A nanobody against a Thalassospira DUF1883 protein

The target is a DUF1883 domain-containing protein from an unclassified Thalassospira, possibly just one domain of it: MRYNYYDLNHCYANDNVEITLSAAANVRLLDSNNFAKYKQGQRHQFYGGLAQQSPIVMSVPNSGHWYVVVDMQNLRGSTSSSVRKI

The starting binder is a nanobody of 121 residues: QVQLVESGGGLVQAGGSLRLSCAASGFTDNIVVMHWYRQAPGKEREWVAAIVVKTGSTHYADSVKGRFTISRDNAKNTVYLQMNSLKPEDTAVYYCNVQTIDRGGQPRHYWGQGTQVTVSA

Backbone model:
Amino acid sequence: MRYNYYDLNHCYANDNVEITLSAAANVRLLDSNNFAKYKQGQRHQFYGGLAQQSPIVMSVPNSGHWYVVVDMQNLRGSTSSSVRKI
Amino acid sequence: QVQLVESGGGLVQAGGSLRLSCAASGFTDNIVVMHWYRQAPGKEREWVAAIVVKTGSTHYADSVKGRFTISRDNAKNTVYLQMNSLKPEDTAVYYCNVQTIDRGGQPRHYWGQGTQVTVSA
Repeated sequence: MRYNYYDLNHCYANDNVEITLSAAANVRLLDSNNFAKYKQGQRHQFYGGLAQQSPIVMSVPNSGHWYVVVDMQNLRGSTSSSVRKI
Repeated sequence: QVQLVESGGGLVQAGGSLRLSCAASGFTDNIVVMHWYRQAPGKEREWVAAIVVKTGSTHYADSVKGRFTISRDNAKNTVYLQMNSLKPEDTAVYYCNVQTIDRGGQPRHYWGQGTQVTVSA
């Protein structure tokens, strides 16, 4: 399964992340454990979902190592994306 | 009760200007992004501009860059769209959209009812 991911490194609770997309895509904010599960095709917990607007802002729920994943599961076409901590 | 109320639309001649406002009220979650969209007759709704609340950074569709300016009044939770050098192709219903993050950490989007902008040749 094709995806792009962004390693946010260590984040503090309530850090904000800005995501931009050229087209609608699935956006997932994942901690390290759930990103490992995502990569293995296993059930995982994440924040976000289908994003039809850009930019969007997400908030890190607790301190730790976090990732953003952008994928096109059950969607047609492609998207370009960028992610930054703000 | 969450409300988004757009105003400032109307009829204007090409080359003219209008300023749209969107007043947000009743939100218990913080607004993090404010957007303008538009929909012309027979077309899909298209994104126009956005402002990110935390940074104040602005984003524009290519079709409006240099002519439109998005801004925000922090004290009033109001977003504006200054539209200059208007063209007939800018004719559309303009919609306010805001993004919050709910208590569960999920992004949520809210839409206003829209305000009509008509640009005559």

The site centers on target residues Q53 to S59, which run from a loop into a strand, with N16, Y47, G48 and I86 around them. Numbering is sequential along each chain and follows no antibody scheme. All structures here are modeled, so every effect on binding is a prediction rather than a measurement. Each variant is built on the running best, initially the starting design, and compared with it.

Should the I101F variant bind the target worse than the running best? Yes, it is predicted to bind far worse. The binder's I101, in CDR3, lies against target V57, M58 and S59. With phenylalanine there is no reliable placement of the binder, so a poor fit for the larger ring is only an inference.

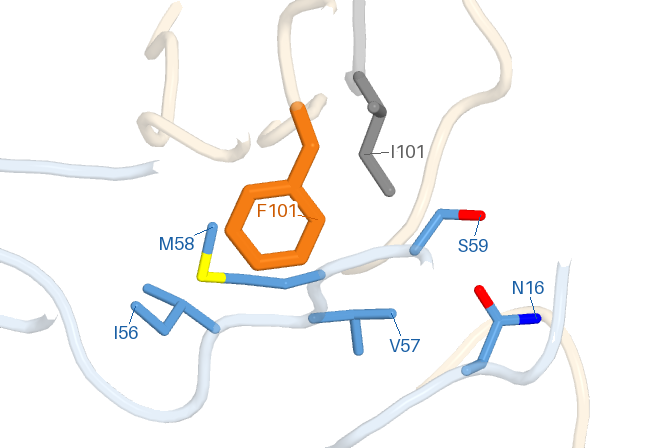
I101F laid onto the earlier pose near target V57, M58 and S59, with the old side chain gray, the new one orange and target residues blue. Each close-up shows one of several predicted models, with close polar atoms joined by dashes; the text goes by what most predictions agree on, which may be fewer bonds.

Does H109Y lose or gain predicted affinity? Neither. The binder's CDR3 histidine touches and hydrogen-bonds to target Q53. Tyrosine gives up the bond but keeps the contact and reaches target I56, while binder P107 picks up target M58. The changes may offset each other, and H109 stays.

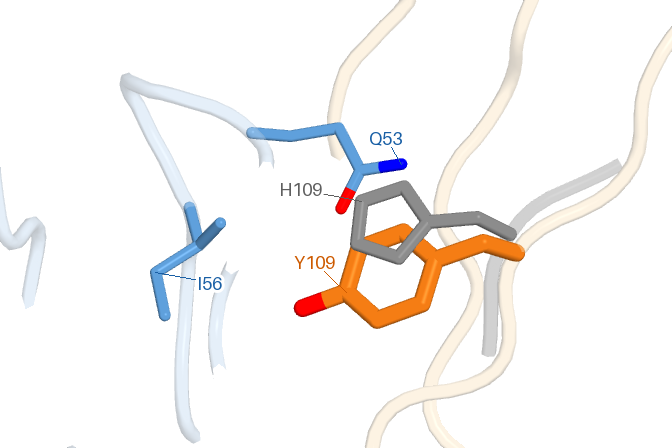
H109Y beside target Q53 and I56.

Is I101N likely to make the binder stickier? No, it is predicted to be much less sticky. Asparagine replaces isoleucine's nonpolar contacts with hydrogen bonds to target S59 and the backbone of V57. These apparently cannot repay the lost packing and the cost of stripping water from an amide.

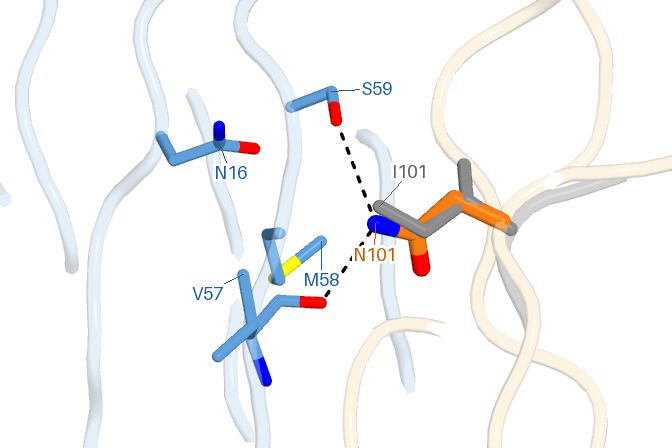
I101N with target N16, V57, M58 and S59.

Does I101P gain or lose affinity against the running best? It loses a great deal in the prediction. Isoleucine's contacts with target V57 to S59 give way to an uncertain pose. Proline is nonpolar, but its short reach and constrained backbone may not suit this part of CDR3.

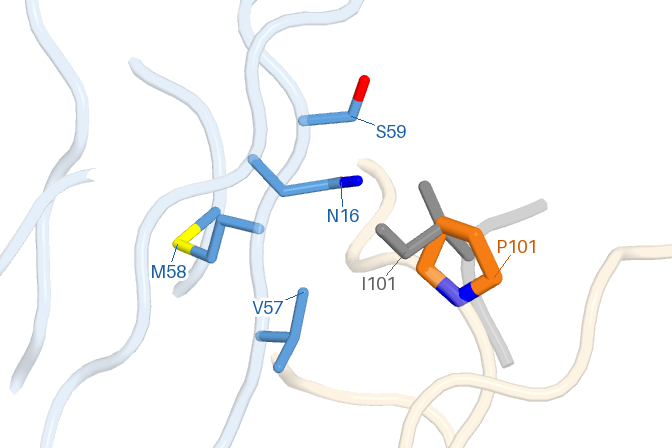
I101P laid onto the earlier pose near target V57, M58 and S59.

Would you expect V32K to help the binder engage the target? Yes, it is predicted to help, and it becomes the running best. In CDR1, valine rests against target V57. Lysine keeps that contact and adds a hydrogen bond to target N16, plausibly because its long carbon chain can cover a nonpolar neighbor while its amine reaches a polar one. Meanwhile binder P107 gains target M58, and binder I101 loses V57.

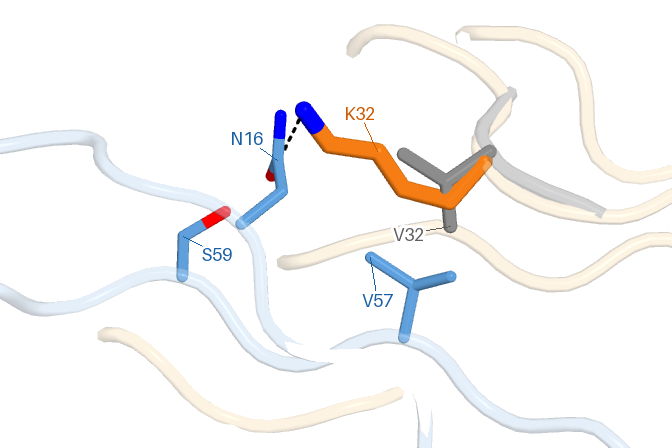
V32K with target N16, V57 and S59.

Should I101Y bind worse than the running best, which now carries K32? Yes, far worse by prediction. Tyrosine keeps isoleucine's contacts with target M58 and S59 and bonds to the S59 backbone. Binder K32 and G105 also gain hydrogen bonds, but binder Q106 and P107 lose their contacts with target Y47 and M58. The ring may disturb the seating of CDR3.

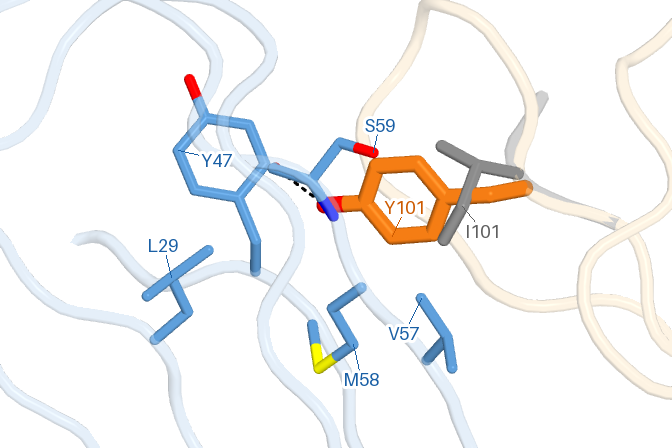
I101Y among target Y47, V57, M58 and S59.

Does Q99V lose or gain affinity? It is predicted to lose heavily. The binder's Q99, in CDR3, leans on target I56 and hydrogen-bonds to the backbone of V57. Valine's side chain cannot make that bond, a possible reason why the modeled complex becomes unreliable.

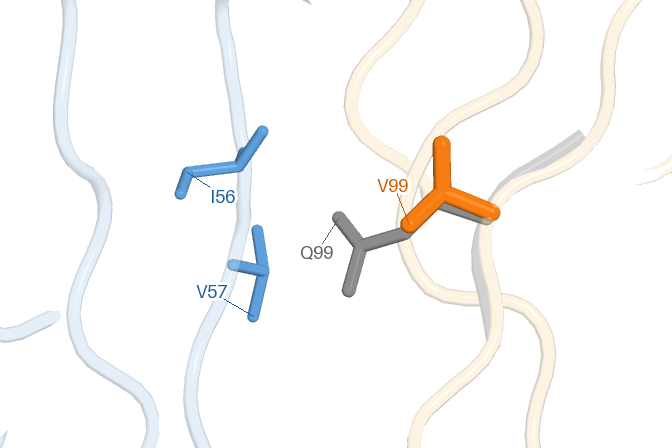
Q99V laid onto the earlier pose beside target I56 and V57.

Is A50T likely to make the binder stickier? No, it should be far less sticky, according to the model. The binder's A50, in CDR2, sits against target P55. With threonine no convincing pose emerges, which suggests little room for a branched, polar side chain against the proline ring.

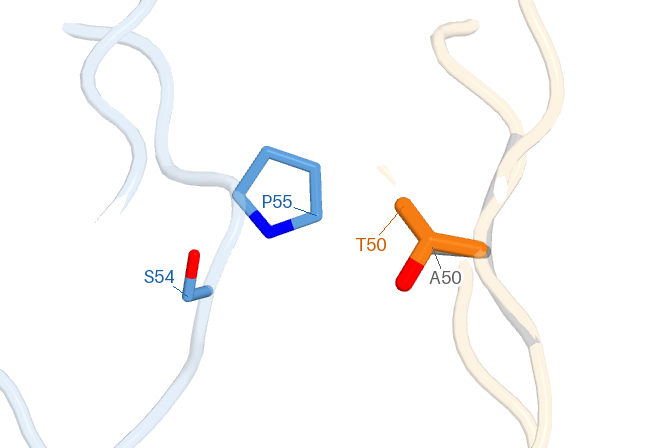
A50T laid onto the earlier pose near target S54 and P55.

Does G105Y gain or lose affinity? It gains predicted affinity and is carried forward alongside V32K. The binder's CDR3 glycine only grazes target Y47 and M58. Tyrosine nestles against target Y47, S59, V60 and P61 and hydrogen-bonds to N14, so its ring and hydroxyl seem to use surface that glycine leaves open. Binder Q106 loses its contact with Y47, while binder framework residue W47 gains a bond to the backbone of target S54.

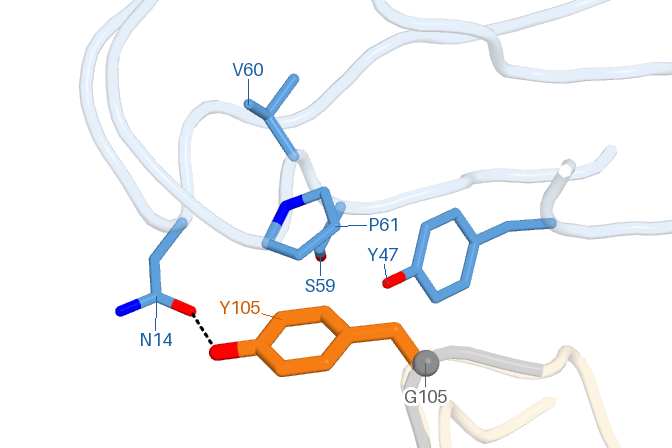
G105Y with target N14, Y47, S59, V60 and P61.

Would you expect Y105R to help engagement? No, it is predicted to hinder it severely. Arginine holds none of tyrosine's contacts and finds no lasting partner, while binder Y37 and W47 lose their links to target Q53 and S54. A flexible, charged chain seems a poor replacement for a ring on this largely nonpolar patch.

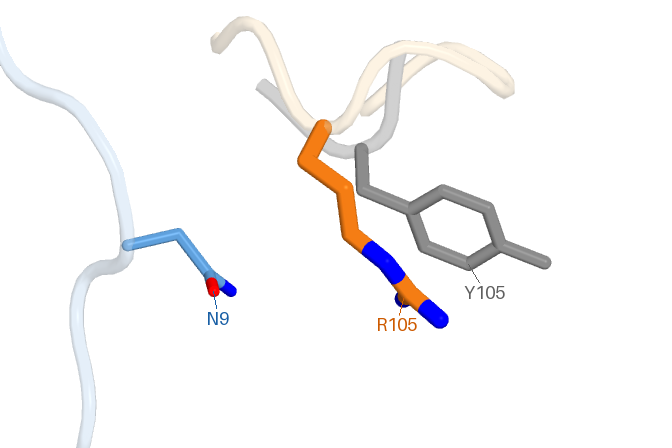
Y105R near target N9, with the old binder laid onto the new pose.

Should Q99L bind worse than the running best? Yes, the prediction is much worse. Leucine touches target I56 and V57 but lacks glutamine's bond to the V57 backbone, and binder V33 loses contact with I56. Nonpolar contact apparently cannot make up for leaving a backbone group without its partner.

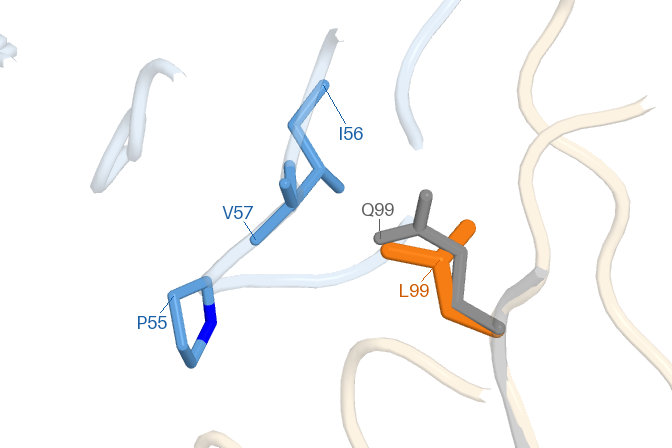
Q99L with target P55, I56 and V57.

Does Y105S lose or gain affinity? It shows a large predicted loss. Serine keeps a hydroxyl but lacks the ring that meets target Y47 and S59 to P61, and is probably too short to reach N14. The resulting pose is too uncertain to read contacts from.

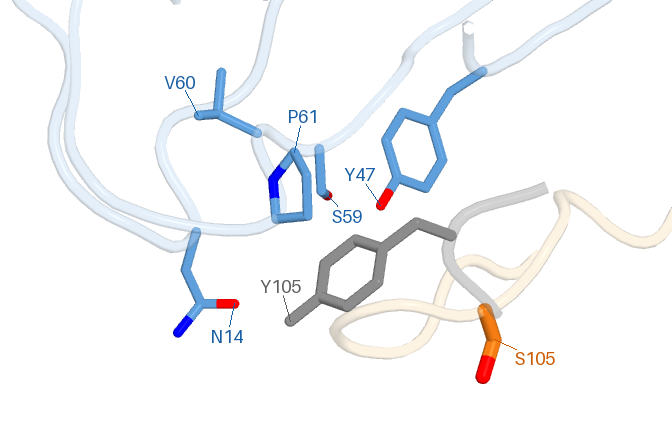
Y105S with target N14, Y47, S59, V60 and P61.

Is T55V likely to make the binder stickier? No, predicted binding is about unchanged, and T55 stays. At this CDR2 position, threonine and the similarly shaped valine both touch target I86, suggesting that the hydroxyl adds little.

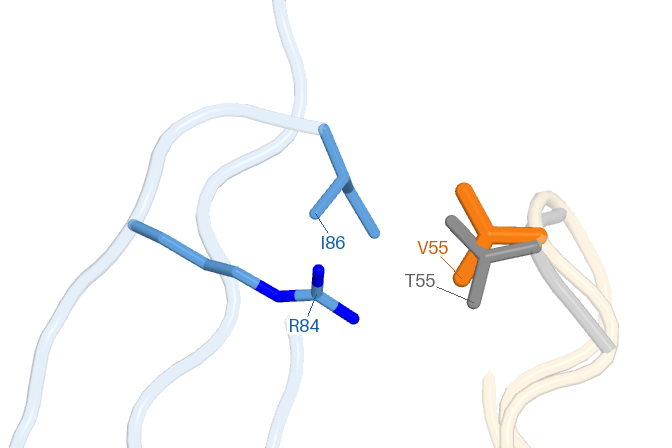
T55V beside target R84 and I86.

Does G104I gain or lose affinity? Neither, as predicted affinity is roughly conserved, so G104 remains. In CDR3, isoleucine only brushes target Y47, just as glycine does, and its extra bulk finds little to cover. Binder H35 and W47 lose bonds to the backbone of target P55 and S54 at no evident cost.

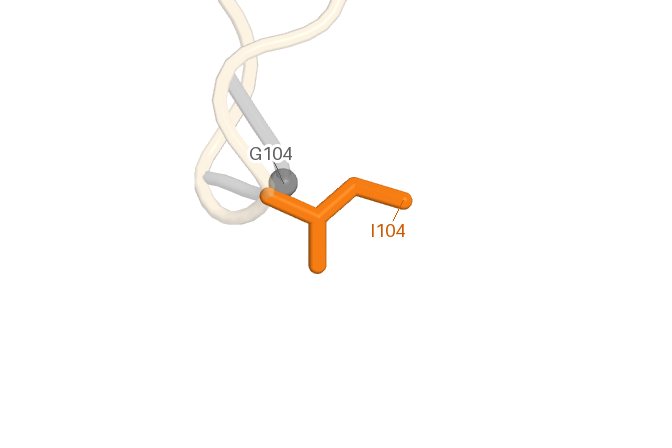
G104I, with no target residue close enough to be drawn.

Would you expect Q99M to help engagement? No, it is expected to hinder it greatly. Methionine is close to glutamine in length and keeps the contact with target I56, but the bond to the V57 backbone disappears. Together with valine and leucine, it points to the amide as what matters.

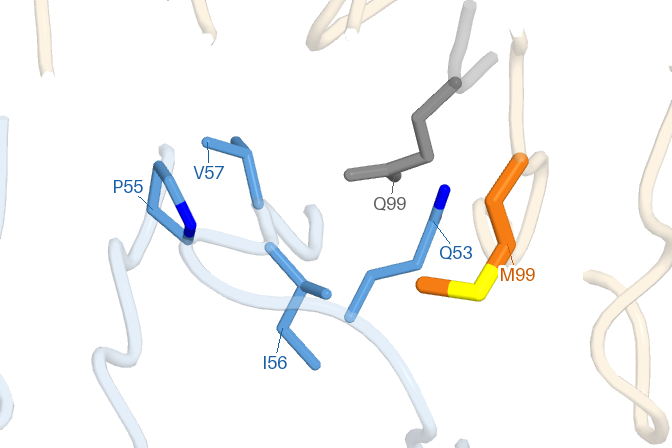
Q99M with target Q53, P55, I56 and V57.

Should N97E bind worse than the running best? No, it is predicted to bind about the same, and N97 is kept. At the base of CDR3, asparagine hardly reaches target Q53, whereas the longer glutamate rests against it. Binder Q106 regains target Y47 and binder W47 loses its bond to target S54, with no clear net effect.

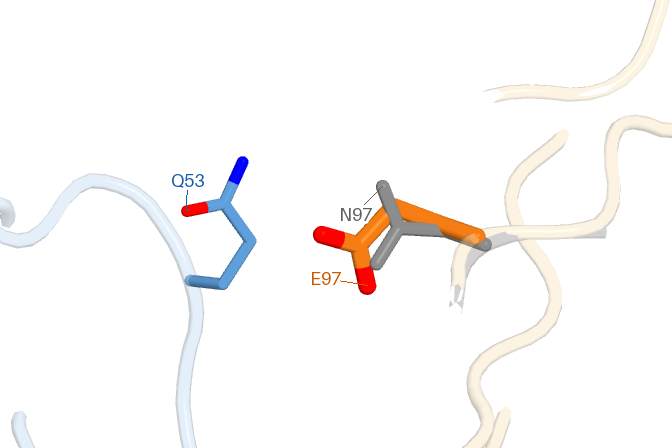
N97E beside target Q53.

Does V33T lose or gain affinity? It loses substantially in the model. The binder's V33, in CDR1, fits against target I56 and V57, and with threonine the binder has no dependable pose. The shapes are similar, so the likely problem is a hydroxyl facing nonpolar side chains.

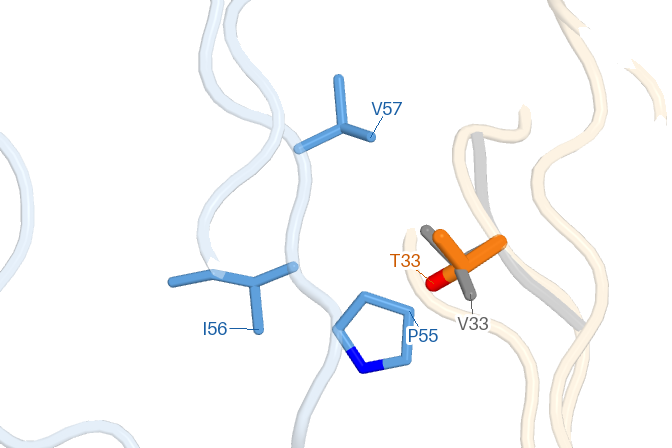
V33T laid onto the earlier pose near target P55, I56 and V57.

Is K54L likely to make the binder stickier? No, predicted binding hardly changes, and K54 stays. In CDR2, leucine keeps lysine's contacts with target N16 and I86 but drops the bond to the I86 backbone. Binder W47 also loses its bond to target S54. Neither bond appears essential.

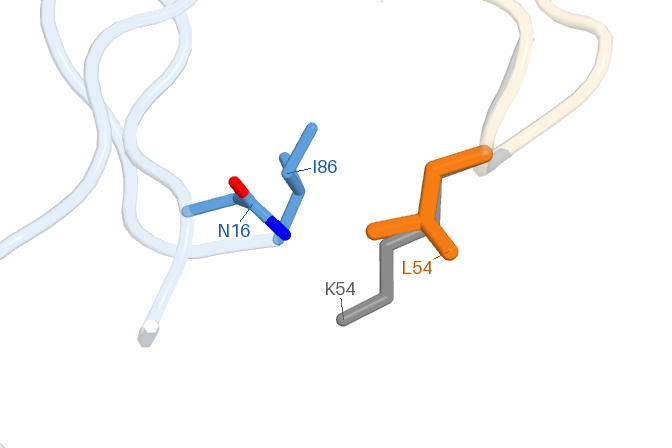
K54L with target N16 and I86.

The best design overall is V32K+G105Y, which has a confidently modeled interface and is predicted to bind far better than the start: QVQLVESGGGLVQAGGSLRLSCAASGFTDNIKVMHWYRQAPGKEREWVAAIVVKTGSTHYADSVKGRFTISRDNAKNTVYLQMNSLKPEDTAVYYCNVQTIDRGYQPRHYWGQGTQVTVSA

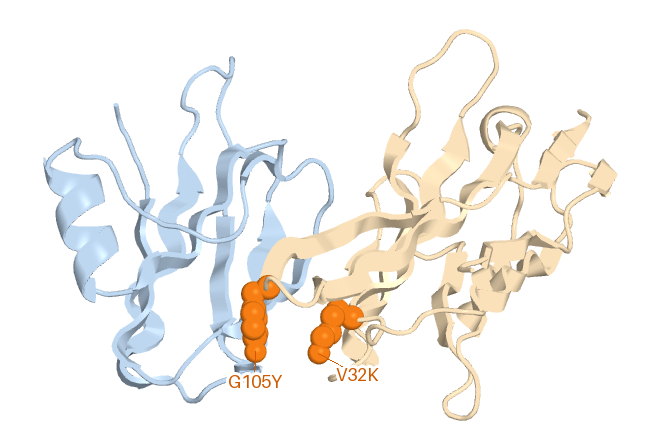
The final complex, with the target pale blue, the binder pale orange, and the V32K and G105Y side chains as orange spheres.

The predictions favor a binder that fits closely along target P55 to S59. On the binder, that means small alanine at position 50 against P55, nonpolar valine at 33 against I56 and V57, glutamine at 99 to bond with the V57 backbone, and isoleucine at 101 along V57 to S59. They also favor tyrosine at 105, covering target Y47 and S59 to P61 while bonding to N14, and lysine at 32 beside V57. That lysine's bond to target N16 is absent from the final model, so the reason for its benefit is less certain.

The predictions argue against threonine at binder positions 33 and 50, nonpolar replacements at 99, aromatic rings, asparagine or proline at 101, and serine or arginine at 105. Positions 54, 55, 97, 104 and 109 each tolerate the substitution tried. Extra hydrogen bonds alone do not ensure better predicted binding, and this target appears to reward them when the close fit along its strand is preserved.